Client: What surface does this nanobody cover on its target, the Paenibacillus control of competence regulator ComK, YlbF/YmcA?

Target: MQNSLEINIDPLVRARLKSLHSNLTNTDTDFLRFSNEAIQHYKAIREALPDNLQHTFFLYENAQSSKQTLLESKIYLHGFKDAIYLFEELHSSRF

Starting nanobody: EVQLLESGGGLVQPGGSLRLSCAASGFSENTPGASWVRQAPGKGPEWVSGINLMTDSTYYADSVKGRFTISRDNSKNTLYLQMNSLRAEDTAVYYCARHSVYGSADEYEYRGQGTLVTVSS

Co-folded model of the target and the binder:
Amino acid sequence: MQNSLEINIDPLVRARLKSLHSNLTNTDTDFLRFSNEAIQHYKAIREALPDNLQHTFFLYENAQSSKQTLLESKIYLHGFKDAIYLFEELHSSRF
Amino acid sequence: EVQLLESGGGLVQPGGSLRLSCAASGFSENTPGASWVRQAPGKGPEWVSGINLMTDSTYYADSVKGRFTISRDNSKNTLYLQMNSLRAEDTAVYYCARHSVYGSADEYEYRGQGTLVTVSS
């Protein structure tokens, strides 16, 4: 007689994504180049923002960051689930 | 559950300084931004300052720019507002607020009880 277990994998996914992102920022030259280019343009935009757009841009940036975080987590989780499903199919087949 | 506790308010003379603190529990690394909002007696809420917790970019309302500095301490899950050159019009209840990735459509739904700052001669 077995009970199902509820496993919250969100902390695991977040920890893994943090590790992968850190690895990219340390080792991938194209990622670093685009990151640096984006930062330079971002700084120019920030310096030119009118005072009446400071709050709006802050909210925009927050929404964009949240969207990116959700997208990364969902893509990783689906990739993880796809790998498990494929593994189960291969082990279910005797041919 | 997210809880926010503001502190550091008090009575100060014009030209004086205060540092407000906001301790958060349940804070996630995914939370993209945090703000200070104030409400003066008889007025609606006014956004004062914000910080993007992913980039450390800081933003200020024109009324406080150059006088106030927002900062944070990730290791203690704490947000600060250093207020210098205080004026009578800075008198208000100050609230910290967080944007939650999993929150409702209402931004800043996670704010505390506030801390009162009174600037008076």

Consultant: A helical one, running from target Tyr42 and Arg46, past Phe57, Phe58, Glu61 and Asn62, to Ser65, Ser66, Thr69 and Leu70. Numbering is sequential along each chain, without an antibody scheme. Every structure and outcome here is computed, not measured. Swaps are always in the binder, and each trial is compared with the best design so far, the reference.

Client: Binder Gly33 grazes target Phe58 and Asn62, and binder Asn52 rests on target Glu61. Binder Tyr59 hydrogen-bonds to target Tyr42 and Glu61 and lies against Arg46, Phe57 and Phe58. Would p.Gly33His + p.Asn52Tyr + p.Tyr59Glu disrupt predicted binding?

Consultant: Yes, predicted binding is severely disrupted, and no reliable pose emerges. Trading an aromatic ring for an acid near target Glu61 could be costly, but any of the swaps may contribute.

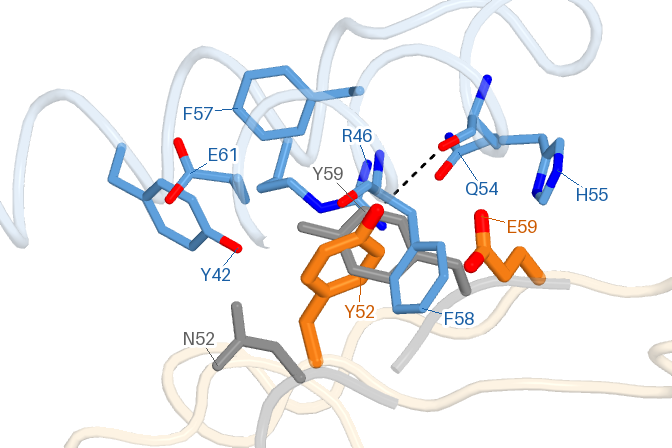
Swaps p.Tyr59Glu and p.Asn52Tyr, with old side chains gray, new ones orange, and target residues including Tyr42, Phe58 and Glu61 blue. In every panel, a dashed line is a polar contact in that particular model; the discussion ignores those that don't recur across predictions.

Client: Binder Gly50 just brushes target Phe58. Does p.Gly50Lys improve modelled binding, or is it a liability?

Consultant: It's a major predicted liability. The complex cannot be placed with confidence; probably there is no room for a long, charged side chain beside that ring.

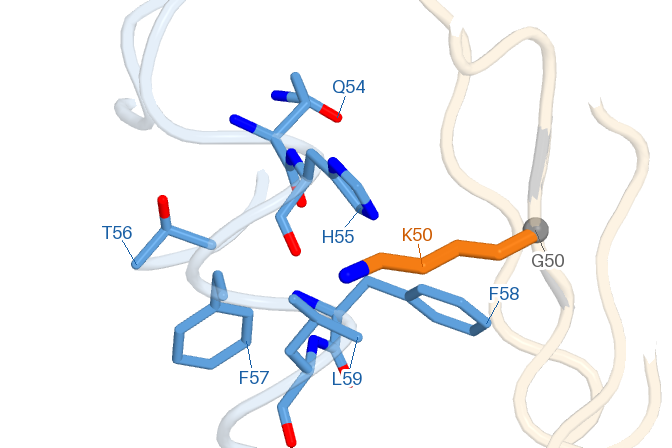
The p.Gly50Lys variant laid onto the earlier design's pose, with target Gln54 through Leu59.

Client: Binder Pro32 touches target Asn62, while binder Glu29 and His99 make no lasting contact. What's the predicted effect of p.Glu29Asp + p.Pro32Tyr + p.His99Gln?

Consultant: Positive, and this becomes the reference. Binder Tyr32 lies along target Ser65, Ser66 and Thr69, hydrogen-bonding to the last. Binder Gln99 grazes target Asn62, and binder Asp29 has no steady partner. Tyrosine's reach and hydroxyl plausibly suit this polar patch, though its contribution isn't isolated.

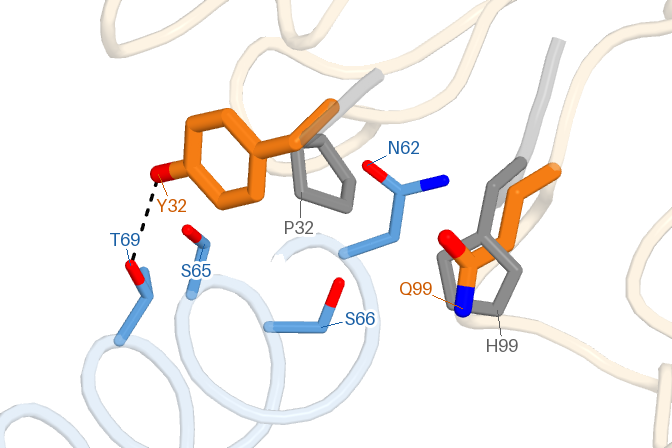
Swaps p.Pro32Tyr and p.His99Gln with target Asn62, Ser65, Ser66 and Thr69.

Client: Binder Ser57 hydrogen-bonds to target Tyr42 and Arg46, binder Glu107 brushes target Leu59, and binder Tyr108 hydrogen-bonds to target His55. Is p.Ser57Asp + p.Glu107Asp + p.Tyr108His likely to strengthen modelled binding?

Consultant: No, it is predicted to weaken it. Binder Asp57 gains a salt bridge to target Arg46 but sits near target Glu61, which loses its hydrogen bond to binder Thr55. The bond to target His55 passes from binder position 108 to Asp107. Repulsion between the acids may outweigh the new bridge.

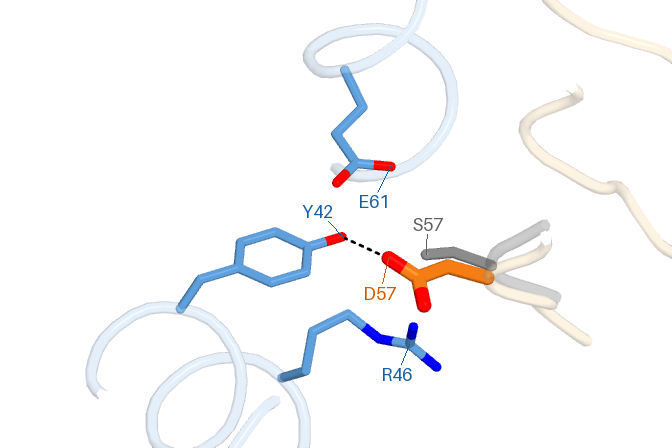
Swap p.Ser57Asp with target Tyr42, Arg46 and Glu61.

Client: Binder Met54 rests against target Ser65. Is p.Met54Lys expected to enhance or reduce affinity?

Consultant: It is expected to enhance it, and joins the reference. Binder Lys54 hydrogen-bonds to target Thr69, suggesting that a flexible side chain with a donor at its tip suits this hydroxyl-rich surface.

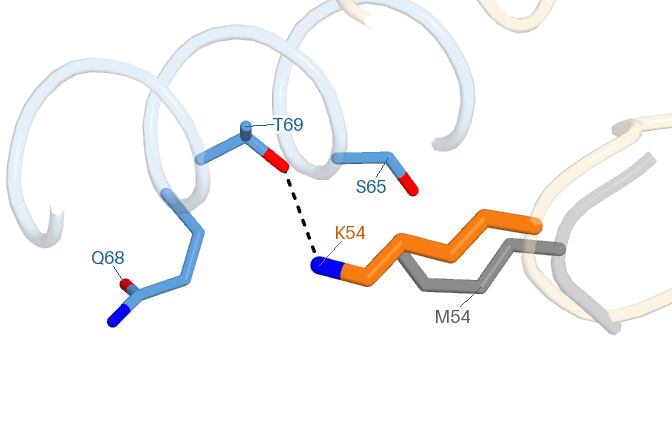
Swap p.Met54Lys with target Ser65, Gln68 and Thr69.

Client: Binder Asp29 now touches target Arg14, binder Tyr32 covers target Ser65, Ser66 and Thr69, and binder Gln99 skims target Asn62 and Ser66. Does p.Asp29Ser + p.Tyr32Pro + p.Gln99His make a weaker predicted binder?

Consultant: Yes, much weaker in the prediction. Binder Pro32 reaches only target Asn62, binder Ser29 has no steady contact, and binder His99 makes only glancing ones. Binder Asn30 and Asn52 also lose hydrogen bonds, so the replaced residues may help seat their neighbours.

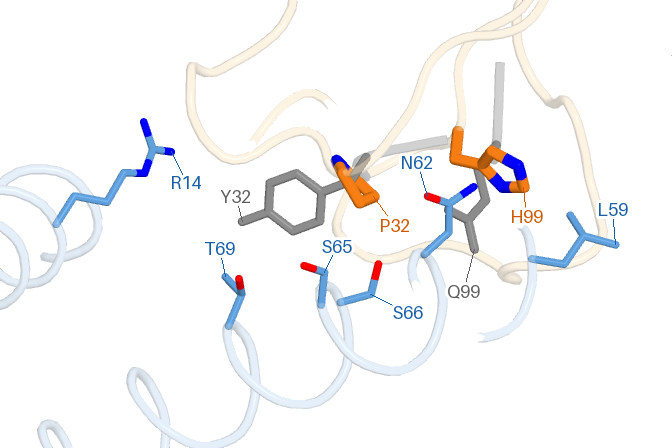
Swaps p.Tyr32Pro and p.Gln99His with target residues including Asn62, Ser65, Ser66 and Thr69.

Client: Would p.Asp29Phe alone, changing the residue against target Arg14, disrupt predicted binding?

Consultant: Yes, predicted binding falls sharply. Binder Phe29 finds no stable partner, binder Asn30 loses its backbone hydrogen bond to target Ser66, and binder Tyr32 loses its bond to target Thr69. This loop, CDR1, seems to sit differently.

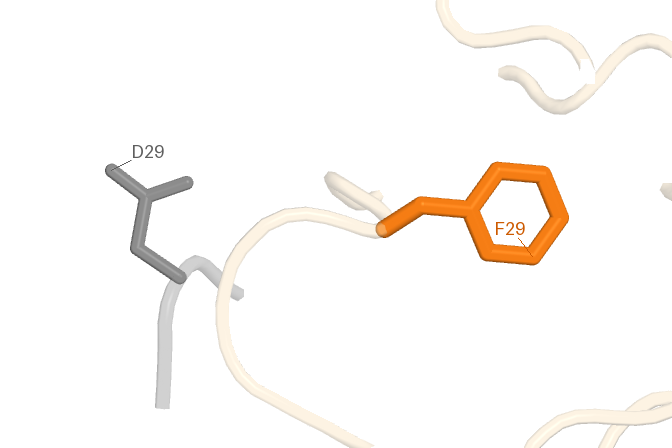
Swap p.Asp29Phe, with the old binder laid onto the new pose and no target residue close enough to draw.

Client: Binder Tyr59 lies against target Arg46, Phe57 and Phe58 and bonds to Tyr42 and Glu61; binder Gln99 skims target Asn62 and Ser66. Is p.Tyr59Ile + p.Gln99His a predicted improvement or a liability?

Consultant: A serious predicted liability, with no trustworthy pose. Isoleucine lacks both the flat ring and the hydroxyl, which may explain it, although the histidine could contribute too.

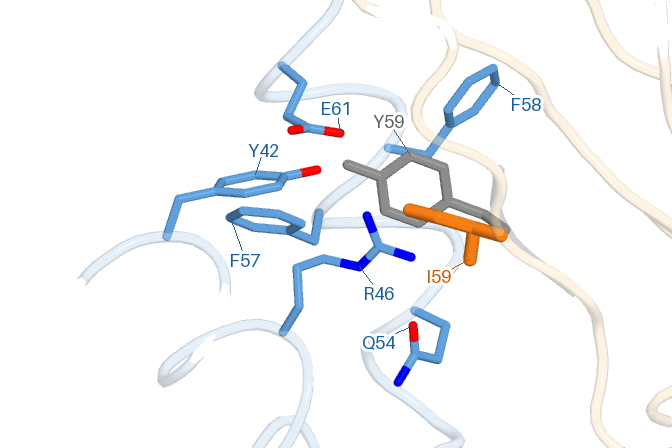
Swap p.Tyr59Ile with target residues including Tyr42, Arg46, Phe57 and Phe58.

Client: Binder Gly33 lightly contacts target Phe58 and Asn62. In brief, what's the predicted effect of p.Gly33Leu?

Consultant: Strongly negative. No dependable pose is available to inspect, but leucine is probably too bulky where the loop passes so near the helix.

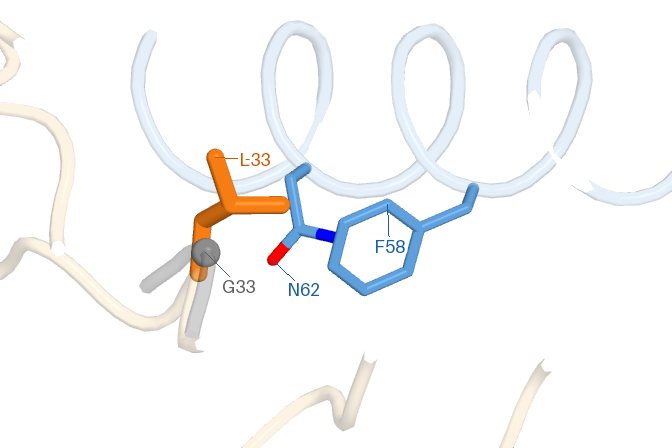
Swap p.Gly33Leu with target Phe58 and Asn62.

Client: Binder Asn30 hydrogen-bonds to target Arg14, touches Leu70 and has a backbone bond to Ser66. Binder Thr58 has a backbone bond to target Arg46. Is p.Asn30Tyr + p.Thr58Val likely to strengthen modelled binding?

Consultant: Yes, it is predicted to, and both swaps enter the reference. The backbone bonds persist, and binder Tyr30 lies against target Thr69 and Leu70. The hydrogen bond to target Arg14 goes, as does one from binder Asn52 to the target Glu61 backbone. Broader ring contact may more than compensate, though valine's share is unknown.

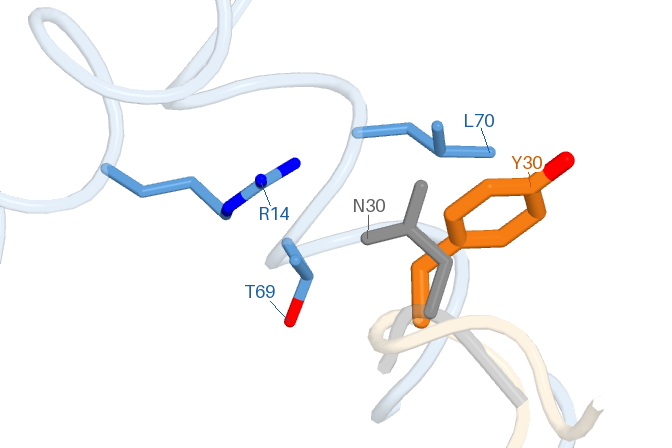
Swap p.Asn30Tyr with target Arg14, Thr69 and Leu70.

Client: Binder Asp29 now forms a salt bridge with target Arg14. Is p.Asp29Tyr expected to be affinity-enhancing or affinity-reducing?

Consultant: Expected to be neither, so the aspartate stays. Tyrosine rests on target Arg14 and Thr69, perhaps offsetting the lost bridge. Phenylalanine fares far worse here, but in a different reference, so the hydroxyl need not be the reason.

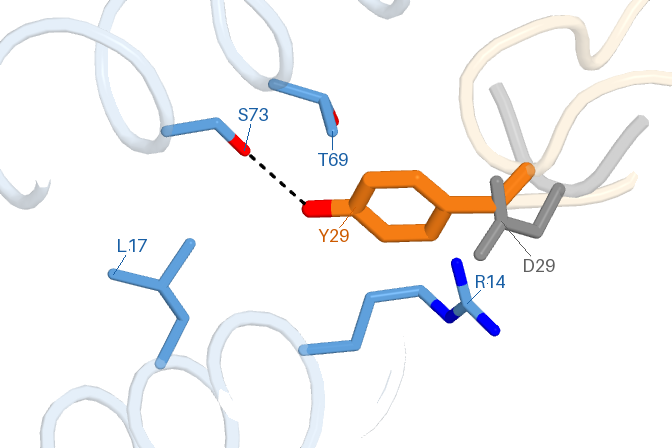
Swap p.Asp29Tyr with target Arg14, Leu17, Thr69 and Ser73.

Client: Binder Asp29 pairs with target Arg14, while binder Tyr32 and Lys54 hydrogen-bond to target Thr69. Does p.Asp29Ser + p.Tyr32Val + p.Lys54Arg weaken predicted binding?

Consultant: Yes, it is predicted to be weaker. Binder Arg54 keeps its bond and adds a salt bridge to target Glu72, but binder Ser29 cannot form the old bridge, and binder Val32 reaches only target Asn62 and Ser65. The CDR1 losses probably outweigh the gain.

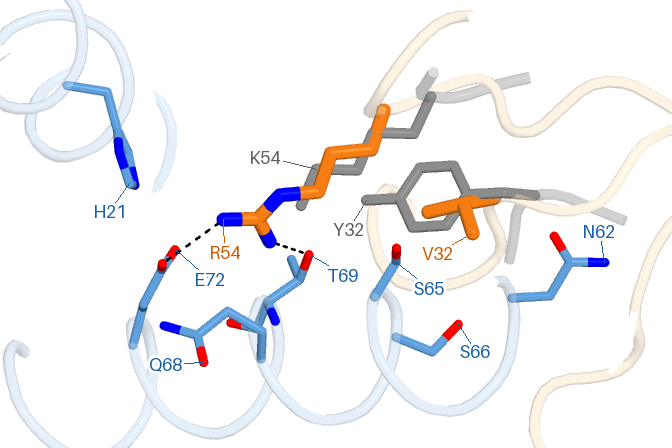
Swaps p.Tyr32Val and p.Lys54Arg with target residues including Asn62, Ser65, Thr69 and Glu72.

Client: Binder Tyr32 covers the patch around target Thr69, binder Ser35 brushes target Phe58, and binder Ser57 now bonds to target Tyr42 and Glu61. Would p.Tyr32Arg + p.Ser35Arg + p.Ser57Phe disrupt modelled binding?

Consultant: Yes, modelled binding is badly disrupted, leaving no credible pose. Large replacements for the serines may crowd the interface, but the causes can't be separated.

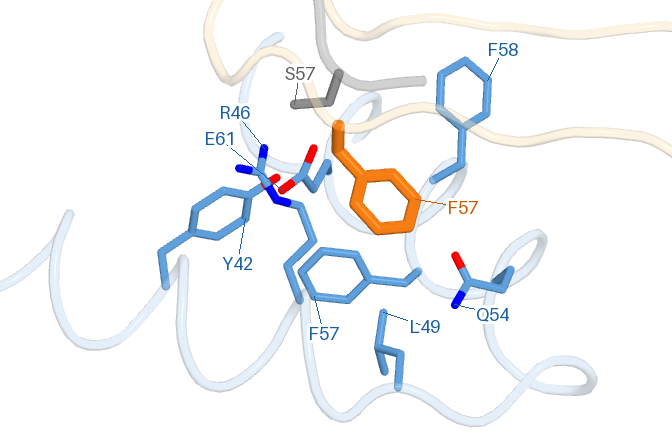
Swap p.Ser57Phe with target residues including Tyr42, Arg46 and Glu61.

Client: Binder Asp29 pairs with target Arg14, and binder Tyr30 lies on target Thr69 and Leu70. Does p.Asp29Ile + p.Tyr30Asn improve predicted binding, or is it a liability?

Consultant: It's a large predicted liability. Neither new residue holds a contact, and binder Tyr32 loses target Ser65 and Thr69. Gains in the binder's CDR2 apparently cannot make up for a loosened CDR1.

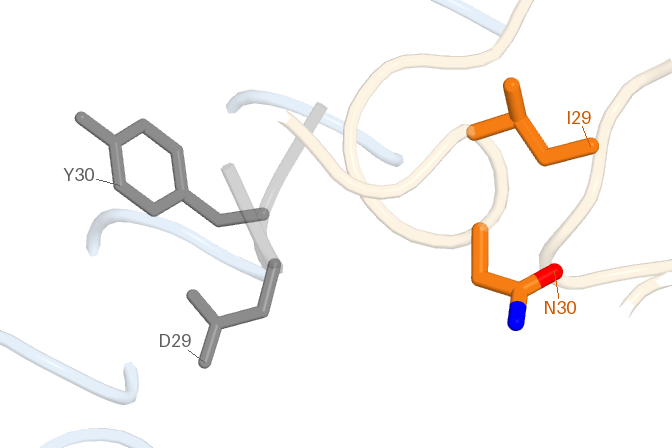
Swaps p.Tyr30Asn and p.Asp29Ile, with the old binder laid onto the new pose and no target residue near enough to draw.

Client: Binder Thr31 grazes target Ser66, and binder Glu107 has no steady partner. Binder Tyr59 now bonds to target Arg46 and Glu61 while lying against Phe57 and Phe58. What's the predicted effect of p.Thr31Leu + p.Tyr59Trp + p.Glu107Trp?

Consultant: Neutral, so the reference stands. Binder Trp59 loses the hydrogen bonds but keeps the packing and extends it to target Gln54; the other new residues make only marginal contact. This suggests the aromatic surface matters more than the hydroxyl.

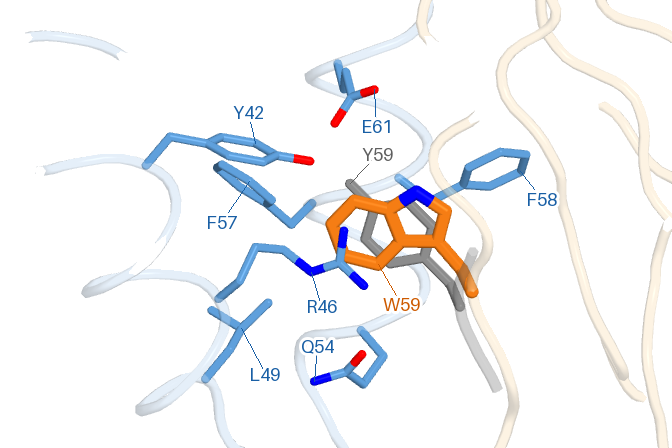
Swap p.Tyr59Trp with target residues including Arg46, Gln54, Phe57 and Phe58.

Client: Binder Tyr30 and Lys54 both contact target Thr69, and binder Gly33 skims target Phe58 and Asn62. Is p.Tyr30Asn + p.Gly33Ala + p.Lys54Arg likely to strengthen modelled binding?

Consultant: No, it is predicted to weaken it greatly. Binder Arg54 again bridges to target Glu72, but binder Asn30 disengages and binder Ala33 presses on target Phe58 and Asn62. The missing ring and added methyl may both hurt.

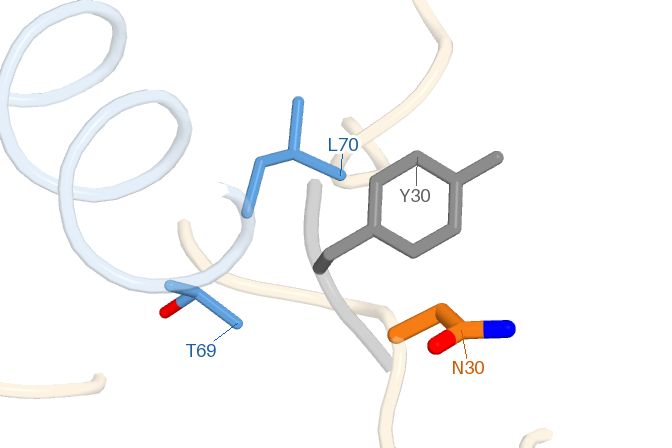
Swap p.Tyr30Asn with target Thr69 and Leu70.

Client: Does p.Gly33Ser alone, at that same light contact with target Phe58 and Asn62, make a weaker predicted binder?

Consultant: Yes, far weaker in the prediction. Serine touches both and hydrogen-bonds to target Asn62. Yet despite some gains elsewhere, binder Tyr30 loses its bond to target Ser66 and contact with Leu70, and binder Ser57 loses its bond to target Glu61. Even a small side chain seems to shift the surrounding loops.

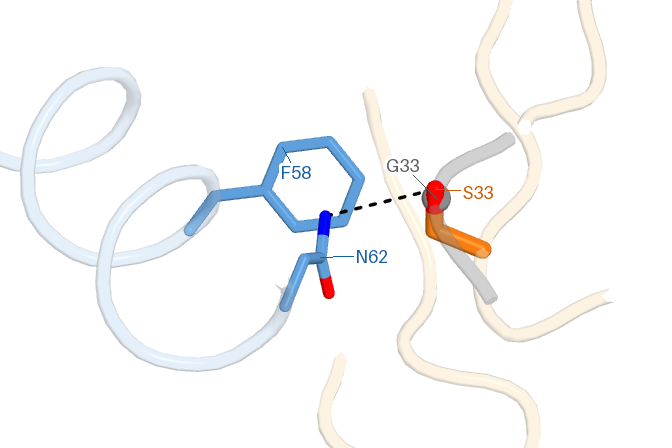
Swap p.Gly33Ser with target Phe58 and Asn62.

Client: Which design is best overall?

Consultant: The one carrying p.Glu29Asp + p.Asn30Tyr + p.Pro32Tyr + p.Met54Lys + p.Thr58Val + p.His99Gln. It is predicted to bind far better than the start, with moderate confidence in its interface.

Final sequence: EVQLLESGGGLVQPGGSLRLSCAASGFSDYTYGASWVRQAPGKGPEWVSGINLKTDSVYYADSVKGRFTISRDNSKNTLYLQMNSLRAEDTAVYYCARQSVYGSADEYEYRGQGTLVTVSS

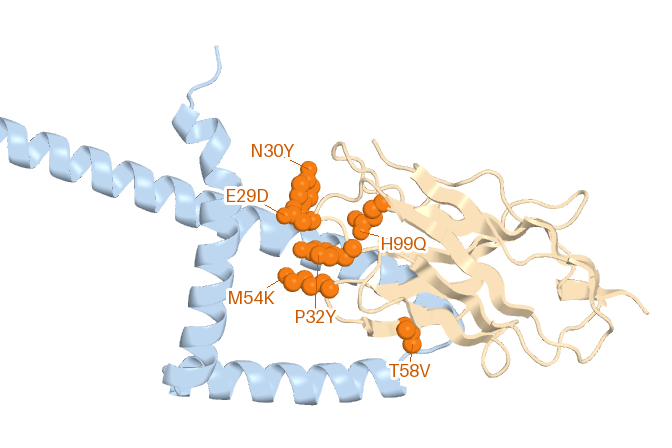
The whole final complex, target pale blue and binder pale orange, with side chains that differ from the start as orange spheres.

Client: What does this target want from a binder?

Consultant: The predictions favor an aromatic residue at binder position 59, against target Arg46, Phe57 and Phe58, and tyrosines at binder positions 30 and 32 along target Ser65 to Leu70, though that evidence comes from combined swaps. Binder Lys54, a donor to target Thr69, is the one gain shown in isolation. Binder Asp29 suits target Arg14, with tyrosine tolerated when binder Tyr30 is present.

Small, neutral polar residues, binder Asn52, Thr55 and Ser57, surround target Glu61. In the framework, binder Trp47 covers target Gln54, His55 and Phe58, and binder Lys65 pairs with target Asp51, though neither is tested.

The predictions also favor keeping glycine at binder positions 33 and 50, beside target Phe58. They argue against phenylalanine at binder position 29 alongside Asn30 and, less directly, against losing the interface rings or putting an acid or bulk at binder position 57. A new hydrogen bond or salt bridge appears to be a poor trade when neighbouring contacts are lost with it.